The nanobody covered a largely hydrophobic patch of strands and flanking loops on a sortilin N-terminal domain-containing protein from a Chloroflexota bacterium. All structures and outcomes here came from computation and have not been checked by experiment.

Target sequence: MNVVVVDPRNPKNVFAAGIAGVFRSNDAGLNWESKSNGLENAAIVALAQNPTKPDTLFASTENGKIFRSDDGAQSWQFVSAGETK

Starting nanobody: EVQLVESGGGLVRAGGSLRLSCAASLRSSSIIITAMGWFRQDPGKEREFVAAINWLTGDTSYPDSVKGRFTISKDNARNAVYLQMNNLKPEDTAVYYCAVRIFDLLKPEVLDYWGQGTQVTVSS

Computed backbone of the complex, before any changes:
């Protein structure tokens, strides 16, 4: 249940996400840094990068919550809850 | 966490071709493959880099000793890498090892795993 997003304008910039949060590599996967500041302790099930604003990302959790980053995943802000039961 | 299975080695005359295959079996759902490649080793010598492909970008790398003769490719669906070796020379005789680099998101950690090796012998 891992998500990988490769920045189309800079393929060395890669995000990976899953049970332990979001990680970023700026060297095409050789090294990784945790980028989960502001995320809740829940598995990430989807990750999307705005193709025209690559520092803007959205992450959704297994609990149906959506978070947004405007600083390349350095920090995350809660923006909505999905419809869940 | 990762097992590698190599195949395709053997005996070939100089000028001939061989194709090596390597498939990775991932035993954990927290792992992504970031690169795969091939190394080779003569008896009594250090392991020599032969070819690599970045799984995320698709970029390939070769040393001058094989550039233009060897081609690495991948199959994402099978987690497999292939090495097409053309115009083989006696100097290419070695045990060829498949290697994989992974990132384990849960640890988190970058790790390398190696295959058991397959013998390539090039007779003159």
């Amino acid at each position: 249940m891992n998500v990988v997003v490769v920045d189309p304008r800079n393929p060395k910039n890669v995000f990976a996400a899953g049970i332990a949060g979001v990680f970023r590599s700026n060297d095409a996967g050789l090294n990784w840094e945790s980028k989960s500041n502001g995320l809740e302790n829940a598995a990430i099930v989807a990750l999307a990068q705005n193709p025209t604003k690559p520092d803007t990302l959205f992450a959704s959790t297994e609990n149906g919550k959506i978070f947004r980053s405007d600083d390349g995943a350095q920090s995350w802000q809660f923006v909505s809850a999905g419809e869940t039961k | 966490e990762v097992q590698l299975v190599e195949s395709g080695g053997g005996l070939v005359r100089a000028g001939g071709s061989l194709r090596l295959s390597c498939a990775a079996s991932l035993r954990s759902s927290s792992i992504i493959i970031t690169a795969m490649g091939w190394f080779r080793q003569d008896p009594g010598k250090e392991r020599e880099f032969v070819a690599a492909i970045n799984w995320l970008t698709g970029d390939t790398s070769y040393p001058d000793s094989v550039k233009g003769r060897f081609t690495i490719s991948k199959d994402n669906a099978r987690n497999a890498v292939y090495l097409q070796m053309n115009n083989l020379k006696p100097e290419d005789t070695a045990v060829y090892y498949c290697a994989v680099r992974i990132f384990d998101l849960l640890k988190p950690e970058v790790l390398d795993y190696w295959g058991q090796g397959t013998q390539v012998t090039v007779s003159s």

Numbering runs sequentially along each chain, without an antibody scheme. At the start, CDR1 lay against the target's Asn2, Val4 and Trp32, CDR2 reached Pro11, Val14, Ala28 and Trp32, and CDR3 covered Ala16, Ala17, Ile19, Phe23 and Trp32. Every mutation was in the nanobody, and each mutant was compared with the parent sequence, meaning the best design up to that point.

## Mutant 1: S30K and N54V

S30K in CDR1 with N54V in CDR2 was predicted to be severely damaging. Ser30 had only grazed the target's Asn2, while Asn54 had hydrogen-bonded to the backbone of its Ala28. A valine side chain cannot make that bond, a plausible cause, but the mutant had no reliable pose and neither mutation was isolated.

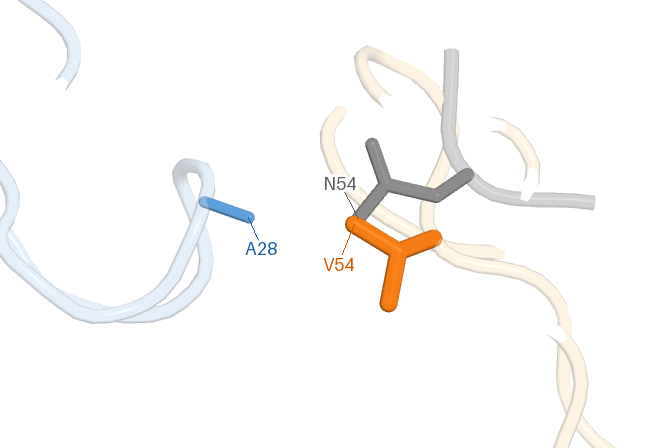
N54V near the target's Ala28, with the old side chain gray, the new one orange and target residues blue. Throughout, dashed lines are the polar contacts of just the one model drawn; a bond that most other predictions lack is treated as absent in the text.

## Mutant 2: T57F and V110I

Combining T57F in CDR2 with V110I in CDR3 gave a mutant that underperformed badly in silico. Thr57 had rested on the target's Pro11, and Val110 had skimmed its Leu30 and Trp32. Both replacements added bulk, so crowding was possible, though no dependable pose emerged to show it.

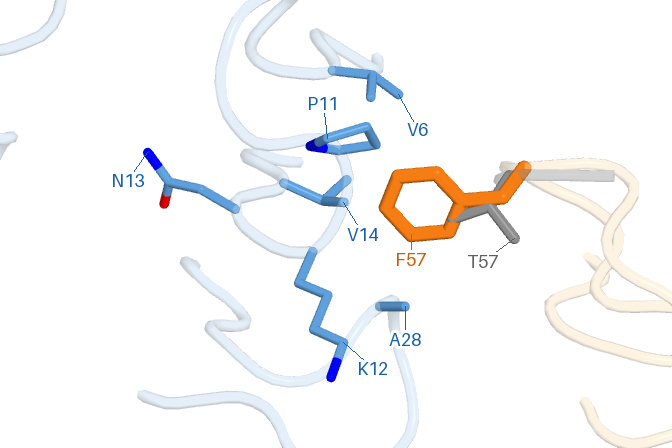
T57F superimposed on the parent pose, near the target's Pro11, Lys12 and Ala28.

## Mutant 3: R101I and L106D

The CDR3 pair R101I and L106D was predicted to be strongly deleterious, and the complex could not be placed with confidence. Arg101 had hardly reached the target's Leu30, whereas Leu106 had packed against its Ile19. Putting a carboxylate beside that greasy side chain may have been costly, although R101I could also have contributed.

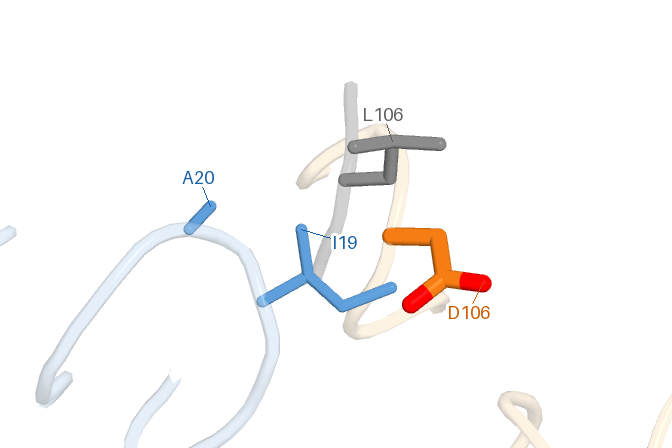
L106D beside the target's Ile19 and Ala20.

## Mutant 4: F103V

With F103V alone in CDR3, the modelled interaction got much weaker and no convincing pose remained. Phe103 had packed against the target's Phe23 and Trp32. Valine was probably too short to span those two aromatic rings.

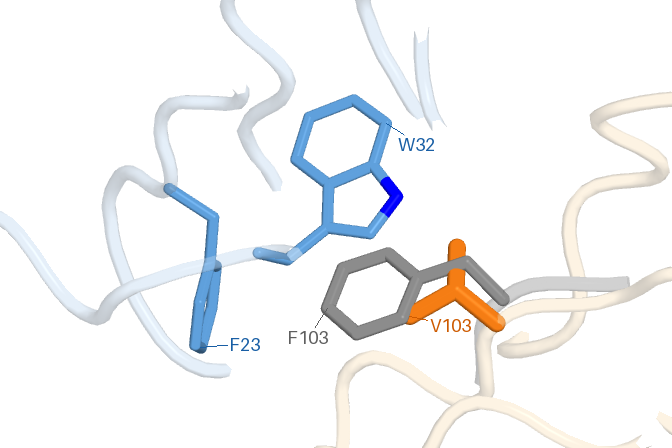
F103V with the target's Phe23 and Trp32.

## Mutant 5: T57N

T57N in CDR2 was predicted to be beneficial, and this mutant became the parent sequence. Asn57 kept threonine's contact with the target's Pro11 and added a hydrogen bond to that residue's backbone, presumably because the amide reached farther than the hydroxyl. The nanobody's Arg101 also settled against the target's Leu30.

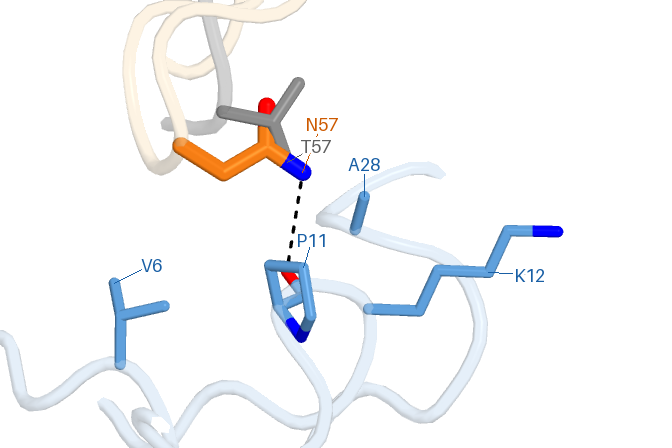
T57N beside the target's Pro11 and Lys12.

## Mutant 6: I32G and F103V

I32G in CDR1 together with F103V was predicted to be highly damaging, leaving the pose uncertain. The nanobody's Ile32 had contacted the target's Asn2, Val4 and Trp32, and glycine had no side chain to offer them. Since F103V had already been very costly alone, the effect of I32G could not be separated.

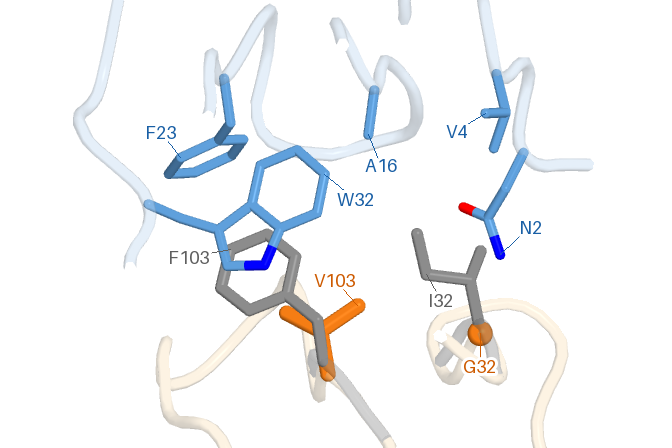
F103V and I32G overlaid on the parent pose, with the target's Val4, Phe23 and Trp32.

## Mutant 7: G58N and L105M

The mutant carrying G58N in CDR2 and L105M in CDR3 outperformed the parent sequence in silico, and both mutations were carried forward. Position 58 made no consistent target contact before or after. Like leucine, Met105 touched the target's Ala17 and Phe23, but it traded Ala16 for Asn2. Its flexible chain may have fitted better, though an indirect effect of Asn58 remained possible.

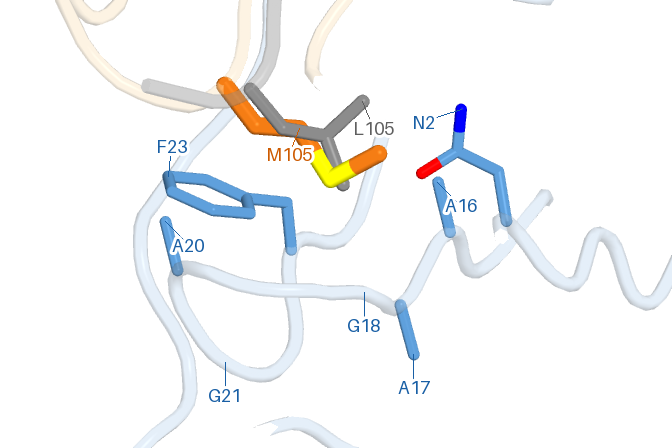
L105M among the target's Asn2, Ala16, Ala17 and Phe23.

## Mutant 8: F103M and L106F

After F103M and L106F in CDR3, the modelled interaction got far weaker. Met103 kept the target's Trp32 but lost Phe23, while Phe106 kept its Ile19 and added Ala20. The extra contact apparently did not make up for losing the ring at 103, or brought a cost of its own.

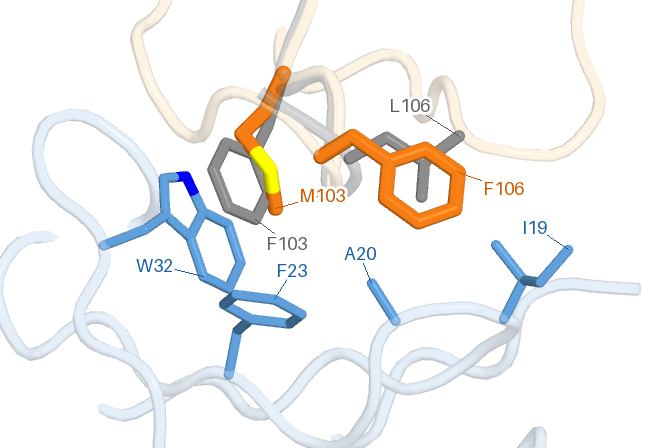
F103M and L106F with the target's Ile19, Ala20, Phe23 and Trp32.

## Mutant 9: I32S and F103W

Pairing I32S with F103W was predicted to be very deleterious. With no trustworthy pose, the cause stayed open. Serine would have offered little hydrophobic surface to the target's Val4 and Trp32, and tryptophan may have been too large for phenylalanine's place against Phe23 and Trp32.

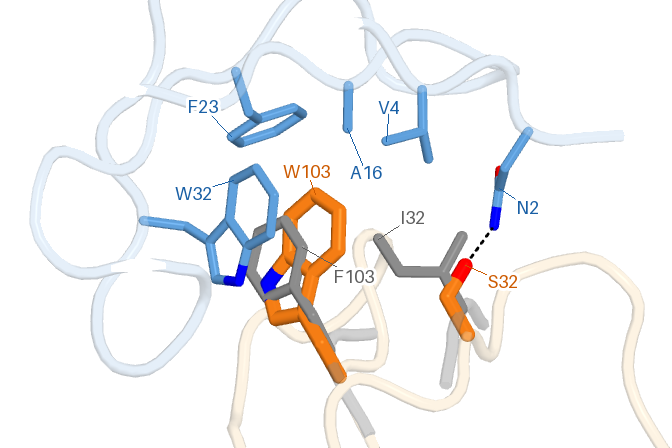
F103W and I32S with the target's Val4, Phe23 and Trp32.

## Mutant 10: S30E and L56F

S30E in CDR1 plus L56F in CDR2 was predicted to be advantageous, and the mutant replaced the parent sequence. Ser30 had brushed the target's Asn2 and Ile19, whereas Glu30 packed against Gly18 and Ile19 and hydrogen-bonded to the Ile19 backbone. Leu56 had touched the target's Val14 and Trp32, and the broader Phe56 also covered Val4, Val6, Ala28 and Gly29. Either mutation could have driven the gain.

Elsewhere, the nanobody's Thr34 met the target's Gly29, while Asn57 lost its hydrogen bond and Arg101 its packing on Leu30.

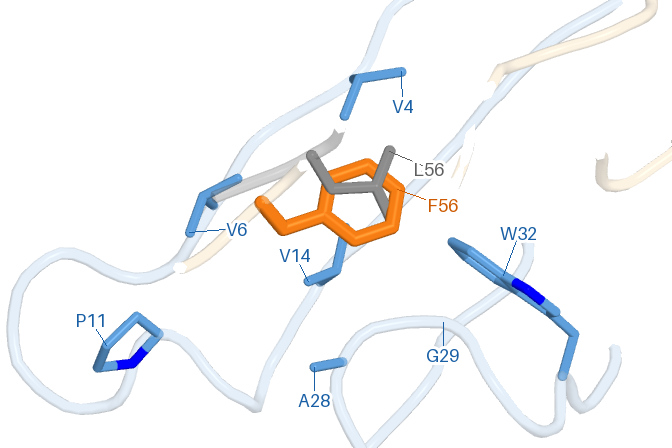
L56F among the target's Val4, Val6, Val14, Ala28, Gly29 and Trp32.

## Mutant 11: T34I and F56L

T34I in CDR1 with the reversion F56L underperformed in silico. Ile34 kept threonine's contact with the target's Gly29 and added Trp32, but Leu56 retained only Val14 from the patch phenylalanine had covered. That shrinkage was the likelier explanation.

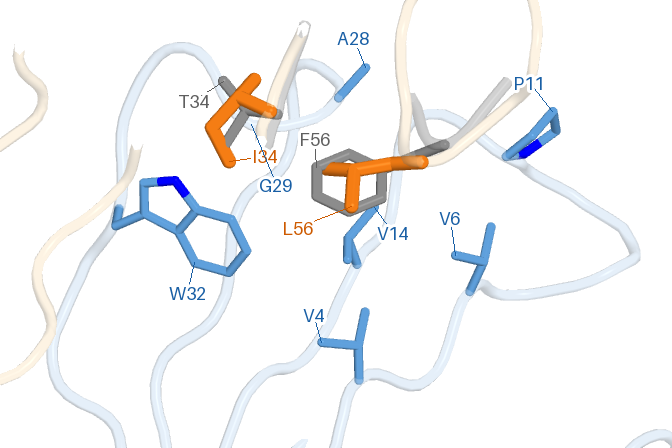
F56L and T34I with the target's Val14, Gly29 and Trp32.

## Mutant 12: V110F

On its own, V110F in CDR3 made the modelled interaction much weaker. Valine had only skirted the target's Gly29, Leu30 and Trp32, while phenylalanine pressed against the latter two. The nanobody's Thr34 lost Gly29 and its Asn57 gained Ala28, suggesting that the added bulk shifted the fit.

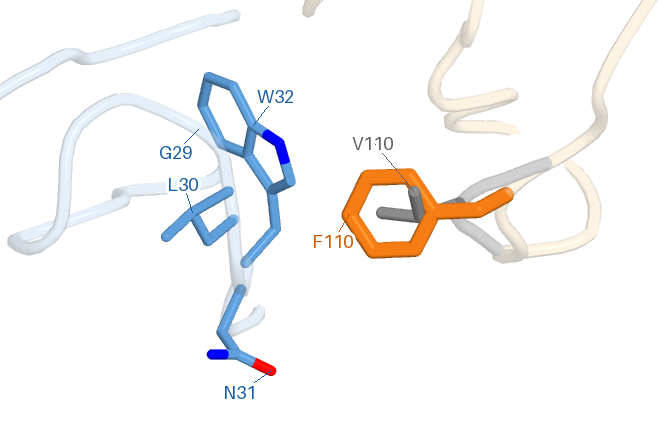
V110F near the target's Gly29, Leu30 and Trp32.

## Mutant 13: T34N and N54L

T34N in CDR1 and N54L in CDR2 were together predicted to be severely deleterious. Asn34 stayed against the target's Gly29 and added hydrogen bonds to its backbone and to Trp32. Leu54, however, lost the bond to the target's Ala28 and made only glancing contact with Ala28 and Leu30. As in mutant 1, this pointed to a need for Asn54 without isolating it.

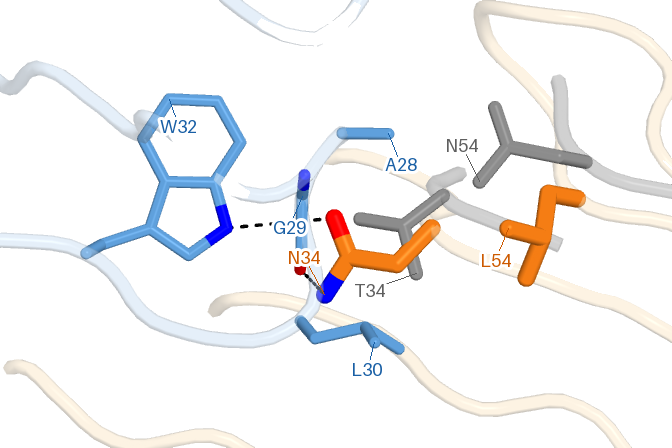
T34N and N54L with the target's Ala28, Gly29, Leu30 and Trp32.

## Mutant 14: F103Y

The conservative CDR3 mutation F103Y underperformed the parent sequence in silico. Tyr103 still packed against the target's Phe23 and Trp32, but the nanobody's Phe56 lost Val4. The contacts explained little, though the added hydroxyl may have suited this nonpolar spot poorly.

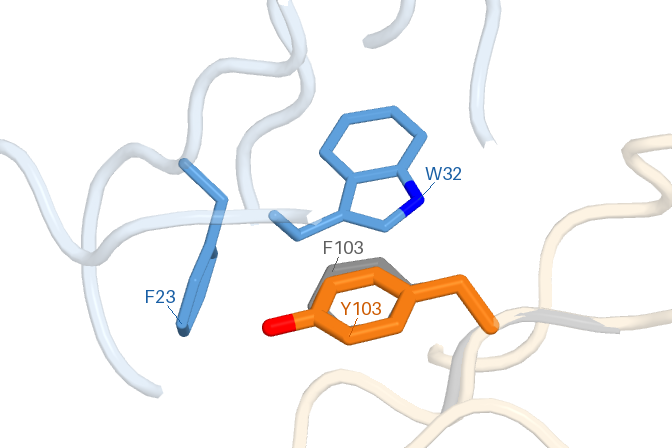
F103Y against the target's Phe23 and Trp32.

## Mutant 15: F103L

F103L was predicted to be damaging. Like methionine earlier, Leu103 held on to the target's Trp32 but lost Phe23. Hydrophobicity alone seemed insufficient, and bridging both residues probably took a flat ring.

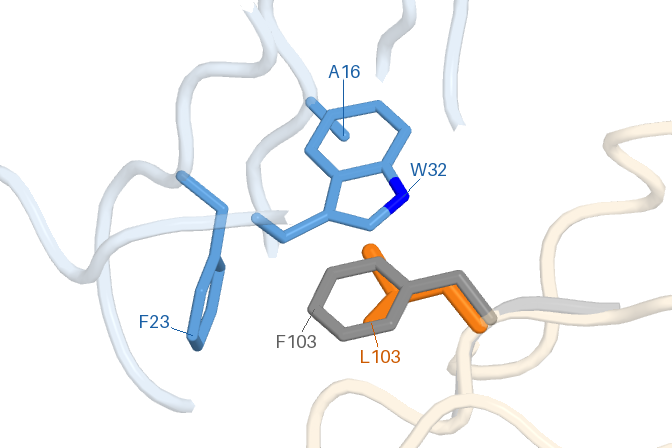
F103L with the target's Ala16, Phe23 and Trp32.

## Mutant 16: F56L and L106G

With F56L in CDR2 and L106G in CDR3, the modelled interaction got weaker. Leu56 kept just the target's Val14 and Trp32, and Gly106 gave up Ile19, scarcely reaching Ala20. The nanobody's Glu30 gained a hydrogen bond to the Ala20 backbone and Arg101 regained the target's Leu30, but these apparently did not offset the lost hydrophobic packing.

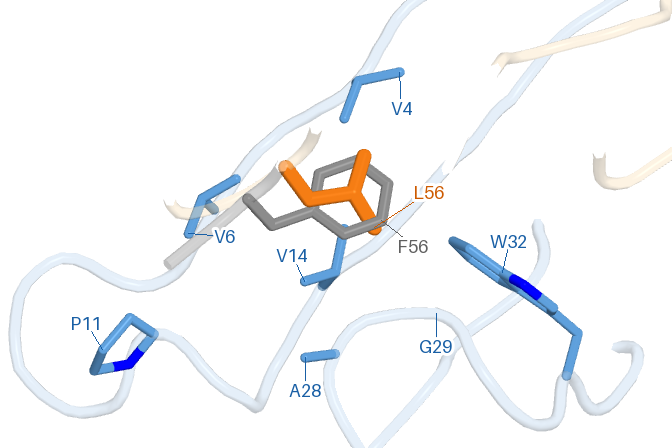
F56L among the target's Val4, Val6, Val14 and Trp32.

## What the target favored

The best design overall was mutant 10, carrying S30E, L56F, T57N, G58N and L105M. It far outperformed the starting nanobody in silico, and its interface was predicted with confidence.

Final nanobody: EVQLVESGGGLVRAGGSLRLSCAASLRSSEIIITAMGWFRQDPGKEREFVAAINWFNNDTSYPDSVKGRFTISKDNARNAVYLQMNNLKPEDTAVYYCAVRIFDMLKPEVLDYWGQGTQVTVSS

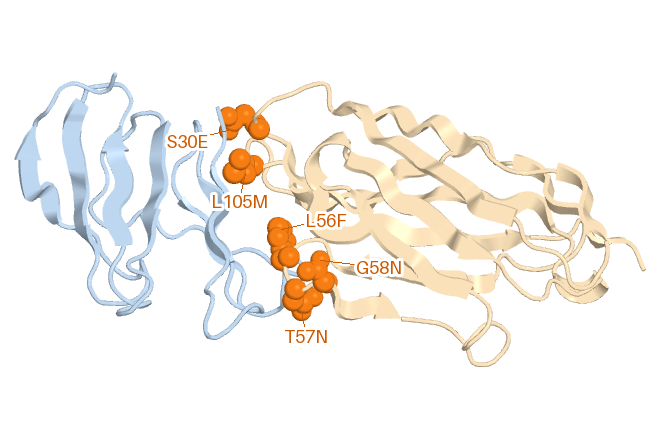
The final complex, with the target pale blue, the nanobody pale orange and side chains differing from the start as orange spheres.

The predictions favored hydrophobic coverage around the target's Phe23 and Trp32. The clearest preference was for Phe103 bridging the two, since valine, leucine and tyrosine each did worse as single mutations. Paired mutations suggested keeping Phe56 over the target's Val4, Val6 and Val14, Ile32 against Val4 and Trp32, Met105 on Ala16, Ala17 and Phe23, and Leu106 on Ile19.

Along the target's loops, the predictions favored polar side chains able to reach backbone: Asn54 at Ala28, Glu30 at Ile19 and Asn57 at Pro11, although that last hydrogen bond did not persist. They argued against replacing Phe103 or putting a large ring at 110 and, more tentatively, against a nonpolar residue at 54 or small or charged residues at the hydrophobic positions. New contacts were no guarantee of predicted benefit when established ones were lost.